Scientist: A loop tryptophan stands out at this site on the target, an EVE domain-containing protein. The binder is a nanobody, numbered sequentially along its chain.

The target sequence is: MAKQYWLMKSEPDVYSIDDLKKDGSTCWEGVRNYKARNNMQAMKKGDEVLYYHSNQSPPGVVGIARVCKEAYPDHFAFDKKHKYFDEKSDPDDPRWYMVDIEFVKKLPDMVSLHDVKDDKKLEDMELVRYMRLSVQSVKKEEFERVKKMGGL

The starting binder is: EVQVVESGGGLVQPGGSLRLSCAASGFTFSFRRTSIAWYRQAPGNQHERVAIITPGGITIYRDSVKGRFTISRDNAKNTGYLQMNSLKSEDTAVYYCATELYSIASGIVIAEYWGQGTQVTVSS

Backbone model:
Amino acid sequence: MAKQYWLMKSEPDVYSIDDLKKDGSTCWEGVRNYKARNNMQAMKKGDEVLYYHSNQSPPGVVGIARVCKEAYPDHFAFDKKHKYFDEKSDPDDPRWYMVDIEFVKKLPDMVSLHDVKDDKKLEDMELVRYMRLSVQSVKKEEFERVKKMGGL
Amino acid sequence: EVQVVESGGGLVQPGGSLRLSCAASGFTFSFRRTSIAWYRQAPGNQHERVAIITPGGITIYRDSVKGRFTISRDNAKNTGYLQMNSLKSEDTAVYYCATELYSIASGIVIAEYWGQGTQVTVSS
Repeated sequence: MAKQYWLMKSEPDVYSIDDLKKDGSTCWEGVRNYKARNNMQAMKKGDEVLYYHSNQSPPGVVGIARVCKEAYPDHFAFDKKHKYFDEKSDPDDPRWYMVDIEFVKKLPDMVSLHDVKDDKKLEDMELVRYMRLSVQSVKKEEFERVKKMGGL
Repeated sequence: EVQVVESGGGLVQPGGSLRLSCAASGFTFSFRRTSIAWYRQAPGNQHERVAIITPGGITIYRDSVKGRFTISRDNAKNTGYLQMNSLKSEDTAVYYCATELYSIASGIVIAEYWGQGTQVTVSS
């Protein structure tokens, strides 16, 4: 199957690219948007991910990760004790999923959202067009361009 | 299975010191992603938050303990600490450690884990 490319948004005060580097990998849970969930269900092991820092000044792509575990049920949705419980999600028919990603590389230079918006070859990128979507698809050409802009 | 276990409670004289520990285990995710909070409850009272340290390392204290209590964390050991100095009789309570997991995707709290509590008694 052809390798796919994604972008995933993290708040750096919760989990930065440096935290991911220290841990090696992490699960990615708590997604409650259907489009973002559908994107995660389409991920395959080995797909590459642009790691994006949101809610900082400036926001931007700071690193590269890779899908290391394909979508599985988000167990936080099943436990009534947890704040993220969803009574409509059932272990036999899950509504929400998580994936695992692993650290690949920190970009030498951050590629800011402003840099992306100013680049004509990135004008159709979902980062520009779908600002509220936390898990996005990325075309191969867009991925490679952002990677080059970040100094790789 | 996630477990949170407090230790370090005991009997101490007014003006004394204690160090509480909050050991966490069984996580499938990084402890760094959690906040660590200390609560206390005296008989007949509601729980009150004494201190919290966020994933980003921001510390917030209840006014009555500022300057006397210090919260800290050691993420490599999955452990939080509450250093309690200049203890007063009104500090007598069961102290609870609570951890909250934040979603990487949204920054919202998605799970909360509590220990069983450790008794702190300040009396002459």

What are the comparisons based on?

Colleague: The complexes of target and binder are computer models, and every outcome is a prediction drawn from them, with nothing measured.

Scientist: In the binder's CDR3, I104 rests against target S10, Y15, T26 and W28. What does I104Q do?

Colleague: The variant ranks lower than the start, which remains the current lead. No reliable binding pose emerges, but a polar amide probably suits the aromatic rings there less well than isoleucine's hydrocarbon does.

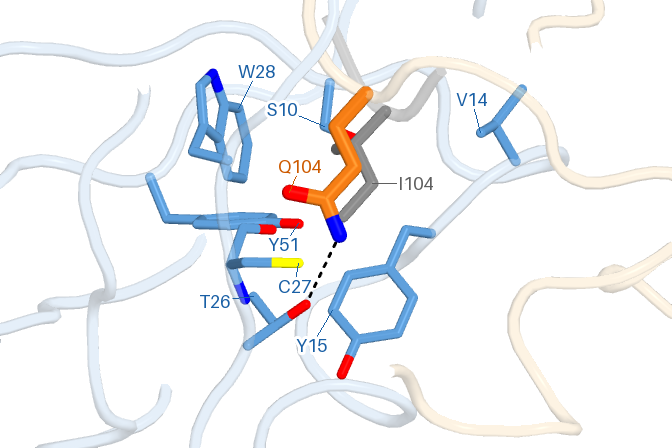
Binder change I104Q, with the old side chain gray, the new one orange, and target residues including S10, Y15, T26 and W28 blue. Each close-up shows one of several predicted models, with close polar atoms joined by dashes; a bond that most other predictions lack is treated as absent in the text.

Scientist: Suppose that position takes an aromatic ring, I104Y, along with R32N in CDR1. R32 lies against target D19, close to the like charge of target K22.

Colleague: That ranks lower too, and its placement is uncertain. Tyrosine may be too bulky, or the arginine may be missed beside the aspartate.

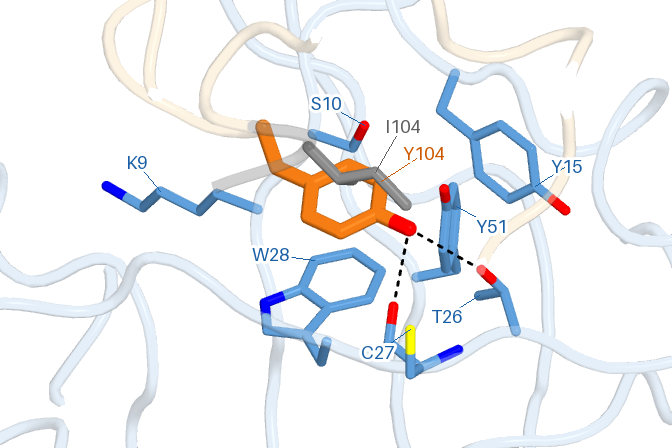
I104Y among target S10, Y15, T26 and W28.

Scientist: What about S30Q with I110F? S30 hydrogen-bonds to target D23, while I110 sits against target E29, F76 and Y84 and pairs its backbone with that of target K83.

Colleague: It ranks lower, with no dependable pose. Both side chains grow, so either could crowd its neighbors.

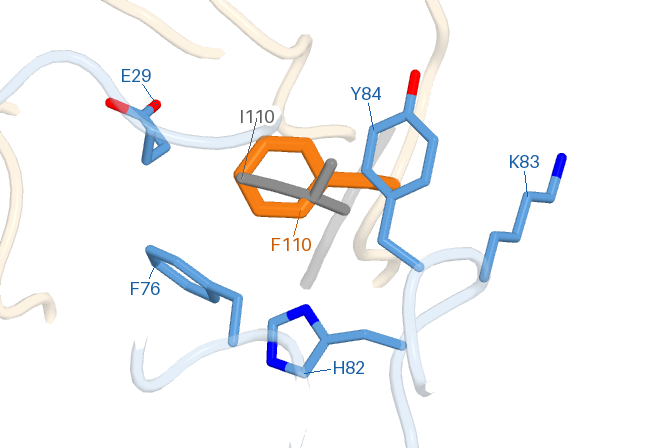
I110F beside target E29, F76, K83 and Y84.

Scientist: Y113, in CDR3, leans on target H82. How does Y113K fare?

Colleague: It ranks lower than the current lead. Its new contacts are unclear, though the result suggests that a flat ring partners the histidine better than a flexible, charged chain.

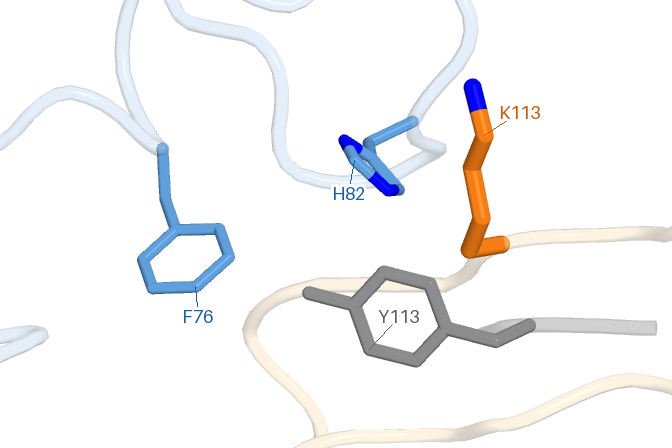
Y113K near target F76 and H82.

Scientist: And the opposite charge, Y113E, together with S30N? Those positions meet target H82 and D23, respectively.

Colleague: Again the variant ranks lower and has no settled pose. Losing the ring may matter whatever the charge, but S30N could contribute.

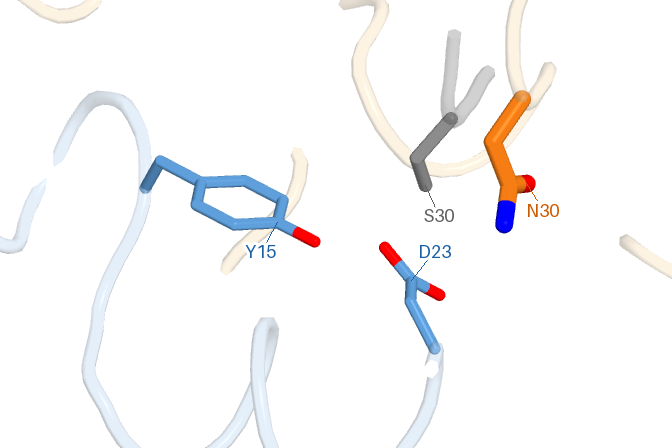
S30N near target Y15 and D23.

Scientist: Within CDR3, S106 only grazes target E11 and Y84, and I108 has no lasting contact. What comes of S106T with I108R?

Colleague: This variant ranks higher and becomes the current lead, carrying both changes forward. T106 hydrogen-bonds to target Y84, which R108 also brushes. Threonine's branch may orient its hydroxyl, and arginine may suit an exposed position better than isoleucine, but neither effect is isolated.

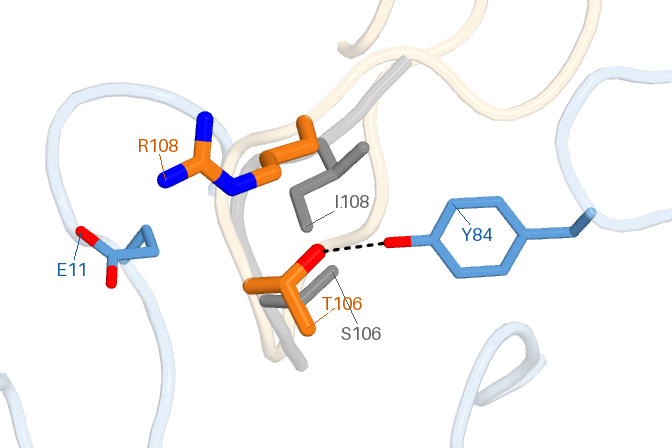
S106T and I108R with target E11 and Y84.

Scientist: A111 in CDR3 nestles against target F76 and H82, and binder Y113 shares that histidine. What happens with A111S and Y113N?

Colleague: The pair ranks far lower, and the binder cannot be placed with confidence. Putting polar groups where a methyl and a ring were plausibly spoils the fit against this aromatic patch.

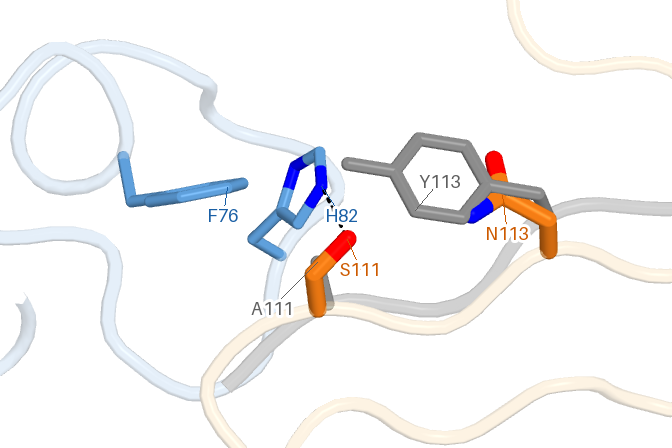
A111S and Y113N beside target F76 and H82.

Scientist: Take S30R with S103G. S30 bonds to target D23, and S103 in CDR3 lightly touches target V14, E29, G30 and Y84.

Colleague: That variant ranks far lower, without a trustworthy pose. Arginine might seem a natural partner for aspartate, but it may be too long here, or glycine may loosen CDR3.

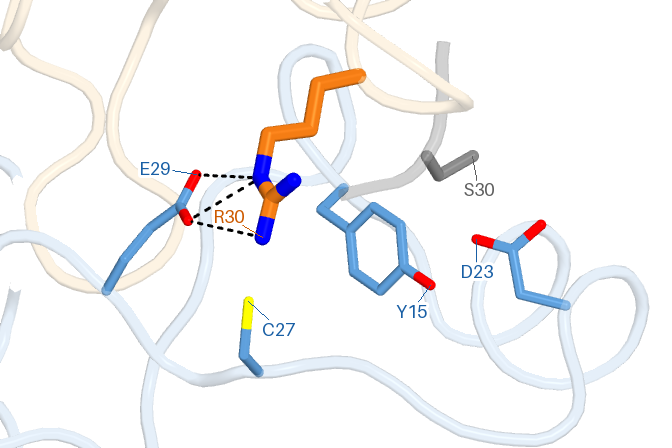
S30R among target Y15, D23, C27 and E29.

Scientist: How about S103I with I104Y? S103 has those same light contacts. In the current lead, I104 meets target S10, Y15, T26 and W28 and has a backbone hydrogen bond with target E11.

Colleague: It ranks far lower. The pose is unresolved, so I can only infer that larger side chains at adjacent positions overfill the space.

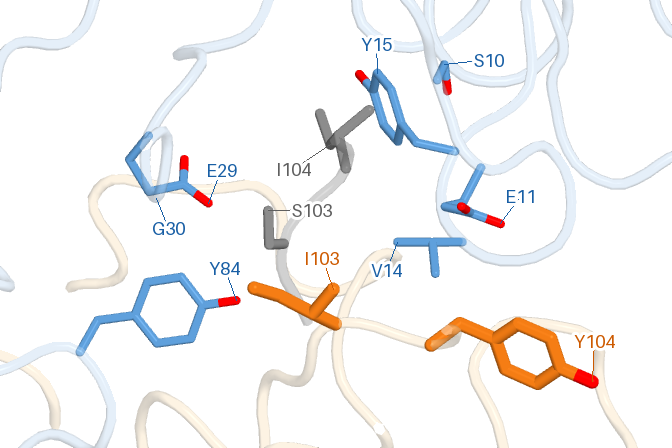
S103I and I104Y laid onto the earlier design's pose, with target S10, E11, V14, Y15, E29, G30 and Y84.

Scientist: Also in CDR3, A105 skims target K9 and W28, and V109 lies against target K83. What do A105G and V109P do?

Colleague: Together they rank higher, and both enter the current lead. G105 lightly touches target K9, E11 and W28, while P109 keeps the contact with target K83. Elsewhere, binder E100 gains a salt bridge to that lysine, binder I110 a backbone hydrogen bond with target Y84, and binder P55 a contact with target V14. Binder I104 loses target T26. Glycine may let the loop turn while proline stiffens it, though their contributions cannot be separated.

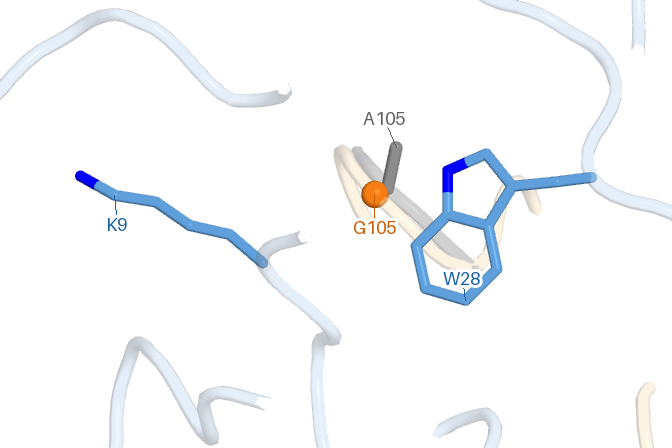
A105G near target K9 and W28.

Scientist: Consider P55N in CDR2 with I110Q. P55 touches target V14. I110 meets target E29, F76 and Y84, with backbone bonds to target K83 and Y84.

Colleague: This ranks far lower and yields no clear pose. Both changes replace hydrocarbon with amides, which probably costs nonpolar packing.

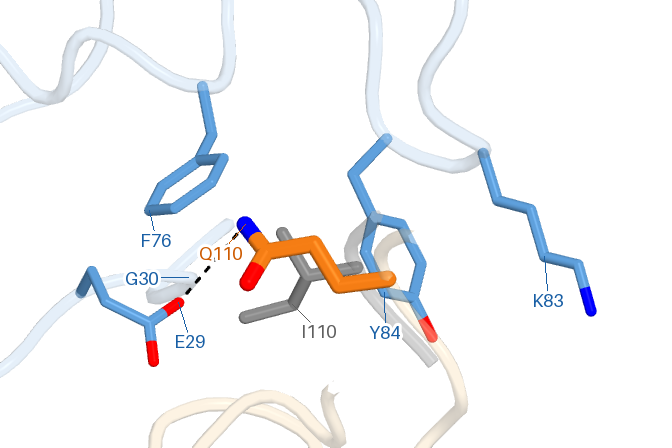
I110Q among target E29, F76, K83 and Y84.

Scientist: Y102 in CDR3 also contacts target V14. What if Y102F removes its hydroxyl?

Colleague: The variant ranks lower. F102 still meets that valine, so the contacts do not explain the drop.

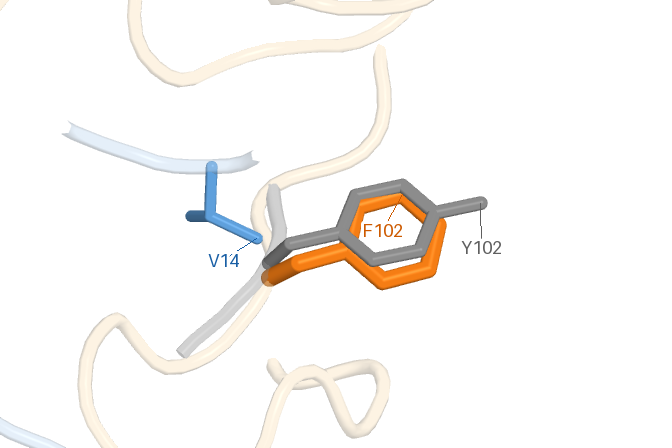
Y102F beside target V14.

Scientist: G56 in CDR2 pairs its backbone with that of target D13, and L101 in CDR3 rests on target F76. How does G56T with L101I compare?

Colleague: It ranks far lower, leaving the binding geometry uncertain. Both new residues branch next to the backbone, which could strain either loop.

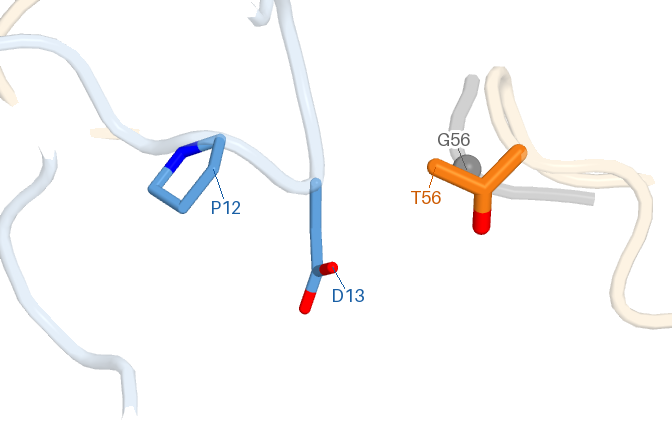
G56T near target P12 and D13.

Scientist: And G56S alone, at that same backbone contact with target D13?

Colleague: It ranks about level, so the current lead keeps glycine. S56 preserves the hydrogen bond and also settles against the aspartate. Apparently a small side chain fits but adds little.

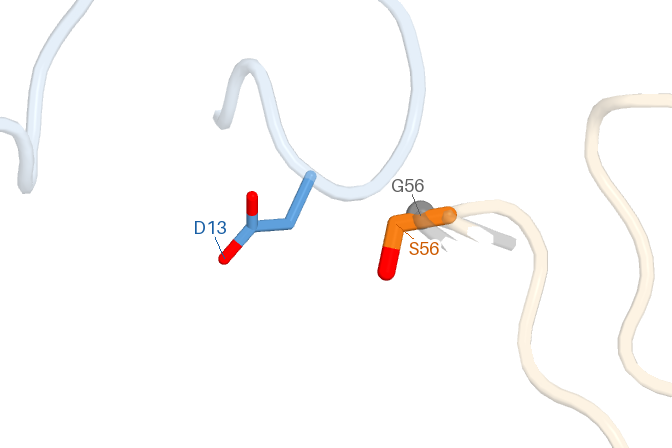
G56S beside target D13.

Scientist: What about P109L with I110Q? P109 lies on target K83, while I110 has its contacts with target E29, F76, K83 and Y84.

Colleague: The variant ranks far lower, with no credible pose. Glutamine at 110 is a recurring suspect, but it never appears alone, and losing proline's rigidity could also hurt.

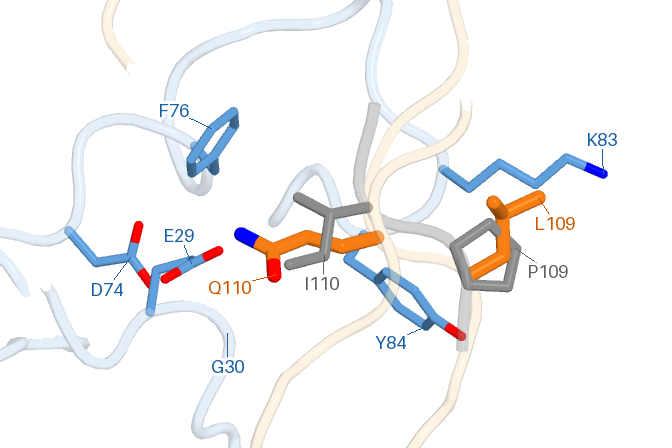
P109L and I110Q with target E29, F76, K83 and Y84.

Scientist: T34 in CDR1 has no persistent contact, and G107 in CDR3 just brushes target E11 and V14. What follows from T34V with G107S?

Colleague: It ranks lower. S107 lies against target E11 and hydrogen-bonds to it, binder S103 bonds to the backbone of target E29, and binder I104 regains target T26. However, binder P55 and Y102 both lose target V14, and I104 loses its backbone bond with target E11. The losses may outweigh the gains.

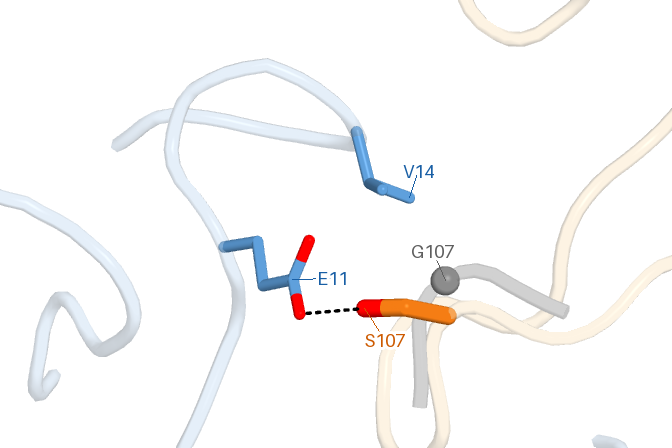
G107S near target E11 and V14.

Scientist: R33 in CDR1 lies along target Y15 and forms a salt bridge with target E29. Suppose R33W comes with I110L, at the position contacting target E29, F76, K83 and Y84.

Colleague: That ranks far lower, and no pose is convincing. Tryptophan cannot keep the salt bridge, and leucine's different branching may fit poorly, so either could be responsible.

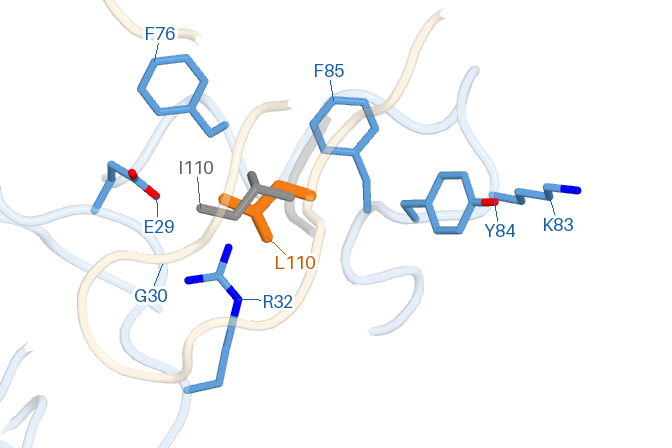
I110L among target E29, F76, K83 and Y84.

Scientist: I104 now contacts target S10, Y15 and W28, with its backbone bonded to target E11. What does I104P do?

Colleague: It ranks higher and becomes the current lead. P104 stays against target Y15 and W28 and makes a backbone hydrogen bond to target S10, replacing the one to E11. Binder R33 gains a hydrogen bond to target T26, and binder S103 one to the backbone of target E29. Meanwhile, binder Y102 loses target V14, and binder T106 its bond to target Y84. Proline is compact and nonpolar, unlike glutamine or tyrosine, and may also hold the loop in a suitable shape.

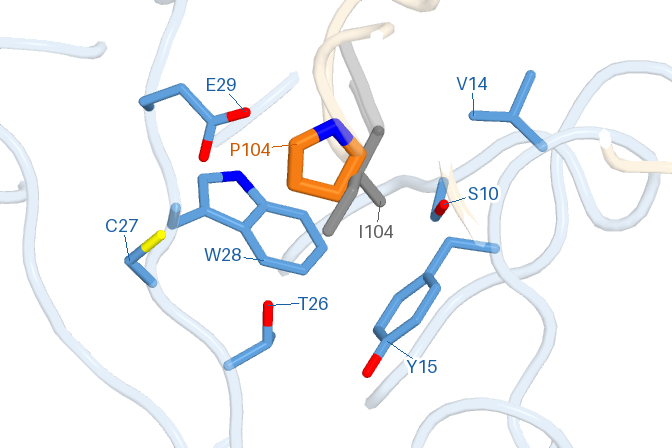
I104P among target S10, Y15, T26, W28 and E29.

Scientist: Which design comes out best overall?

Colleague: The one carrying I104P, A105G, S106T, I108R and V109P, all in CDR3. It ranks far higher than the start, although confidence in its predicted interface is only moderate.

Its sequence is: EVQVVESGGGLVQPGGSLRLSCAASGFTFSFRRTSIAWYRQAPGNQHERVAIITPGGITIYRDSVKGRFTISRDNAKNTGYLQMNSLKSEDTAVYYCATELYSPGTGRPIAEYWGQGTQVTVSS

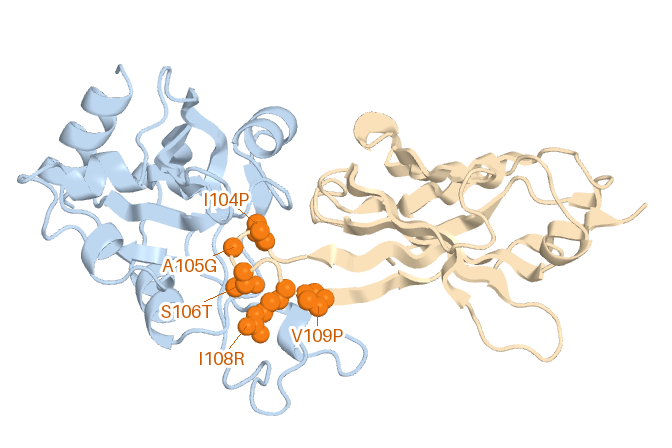
The whole final complex, with the target pale blue, the binder pale orange and side chains that differ from the start as orange spheres.

Scientist: So what does this target want from a binder?

Colleague: The predictions favor a CDR3 that fits nonpolar side chains against the target's aromatic residues. Proline is the best of those tried at binder 104, facing target Y15 and W28. Binder F29, L101, I110 and A111 gather around target F76, and binder Y113 offers a ring to target H82. Binder G105 with P109 is favored as a pair, as is T106 with R108.

Polar contacts complete the modeled interface. Binder R32, R33 and E100 form salt bridges with target D23, E29 and K83, respectively. Small serines at binder 30 and 103 bond to target D23 and the backbone of target E29. Backbone pairing joins binder G56 to target D13, and binder I110 to target K83 and Y84.

The clearest things to avoid are glutamine at binder 104, lysine at 113 and phenylalanine at 102, since each ranks lower on its own. On the weaker evidence of paired changes, the predictions also favor keeping binder 30 and 103 as serine, retaining R33 and I110, and keeping bulk away from 104 and polar groups away from 110 and 111.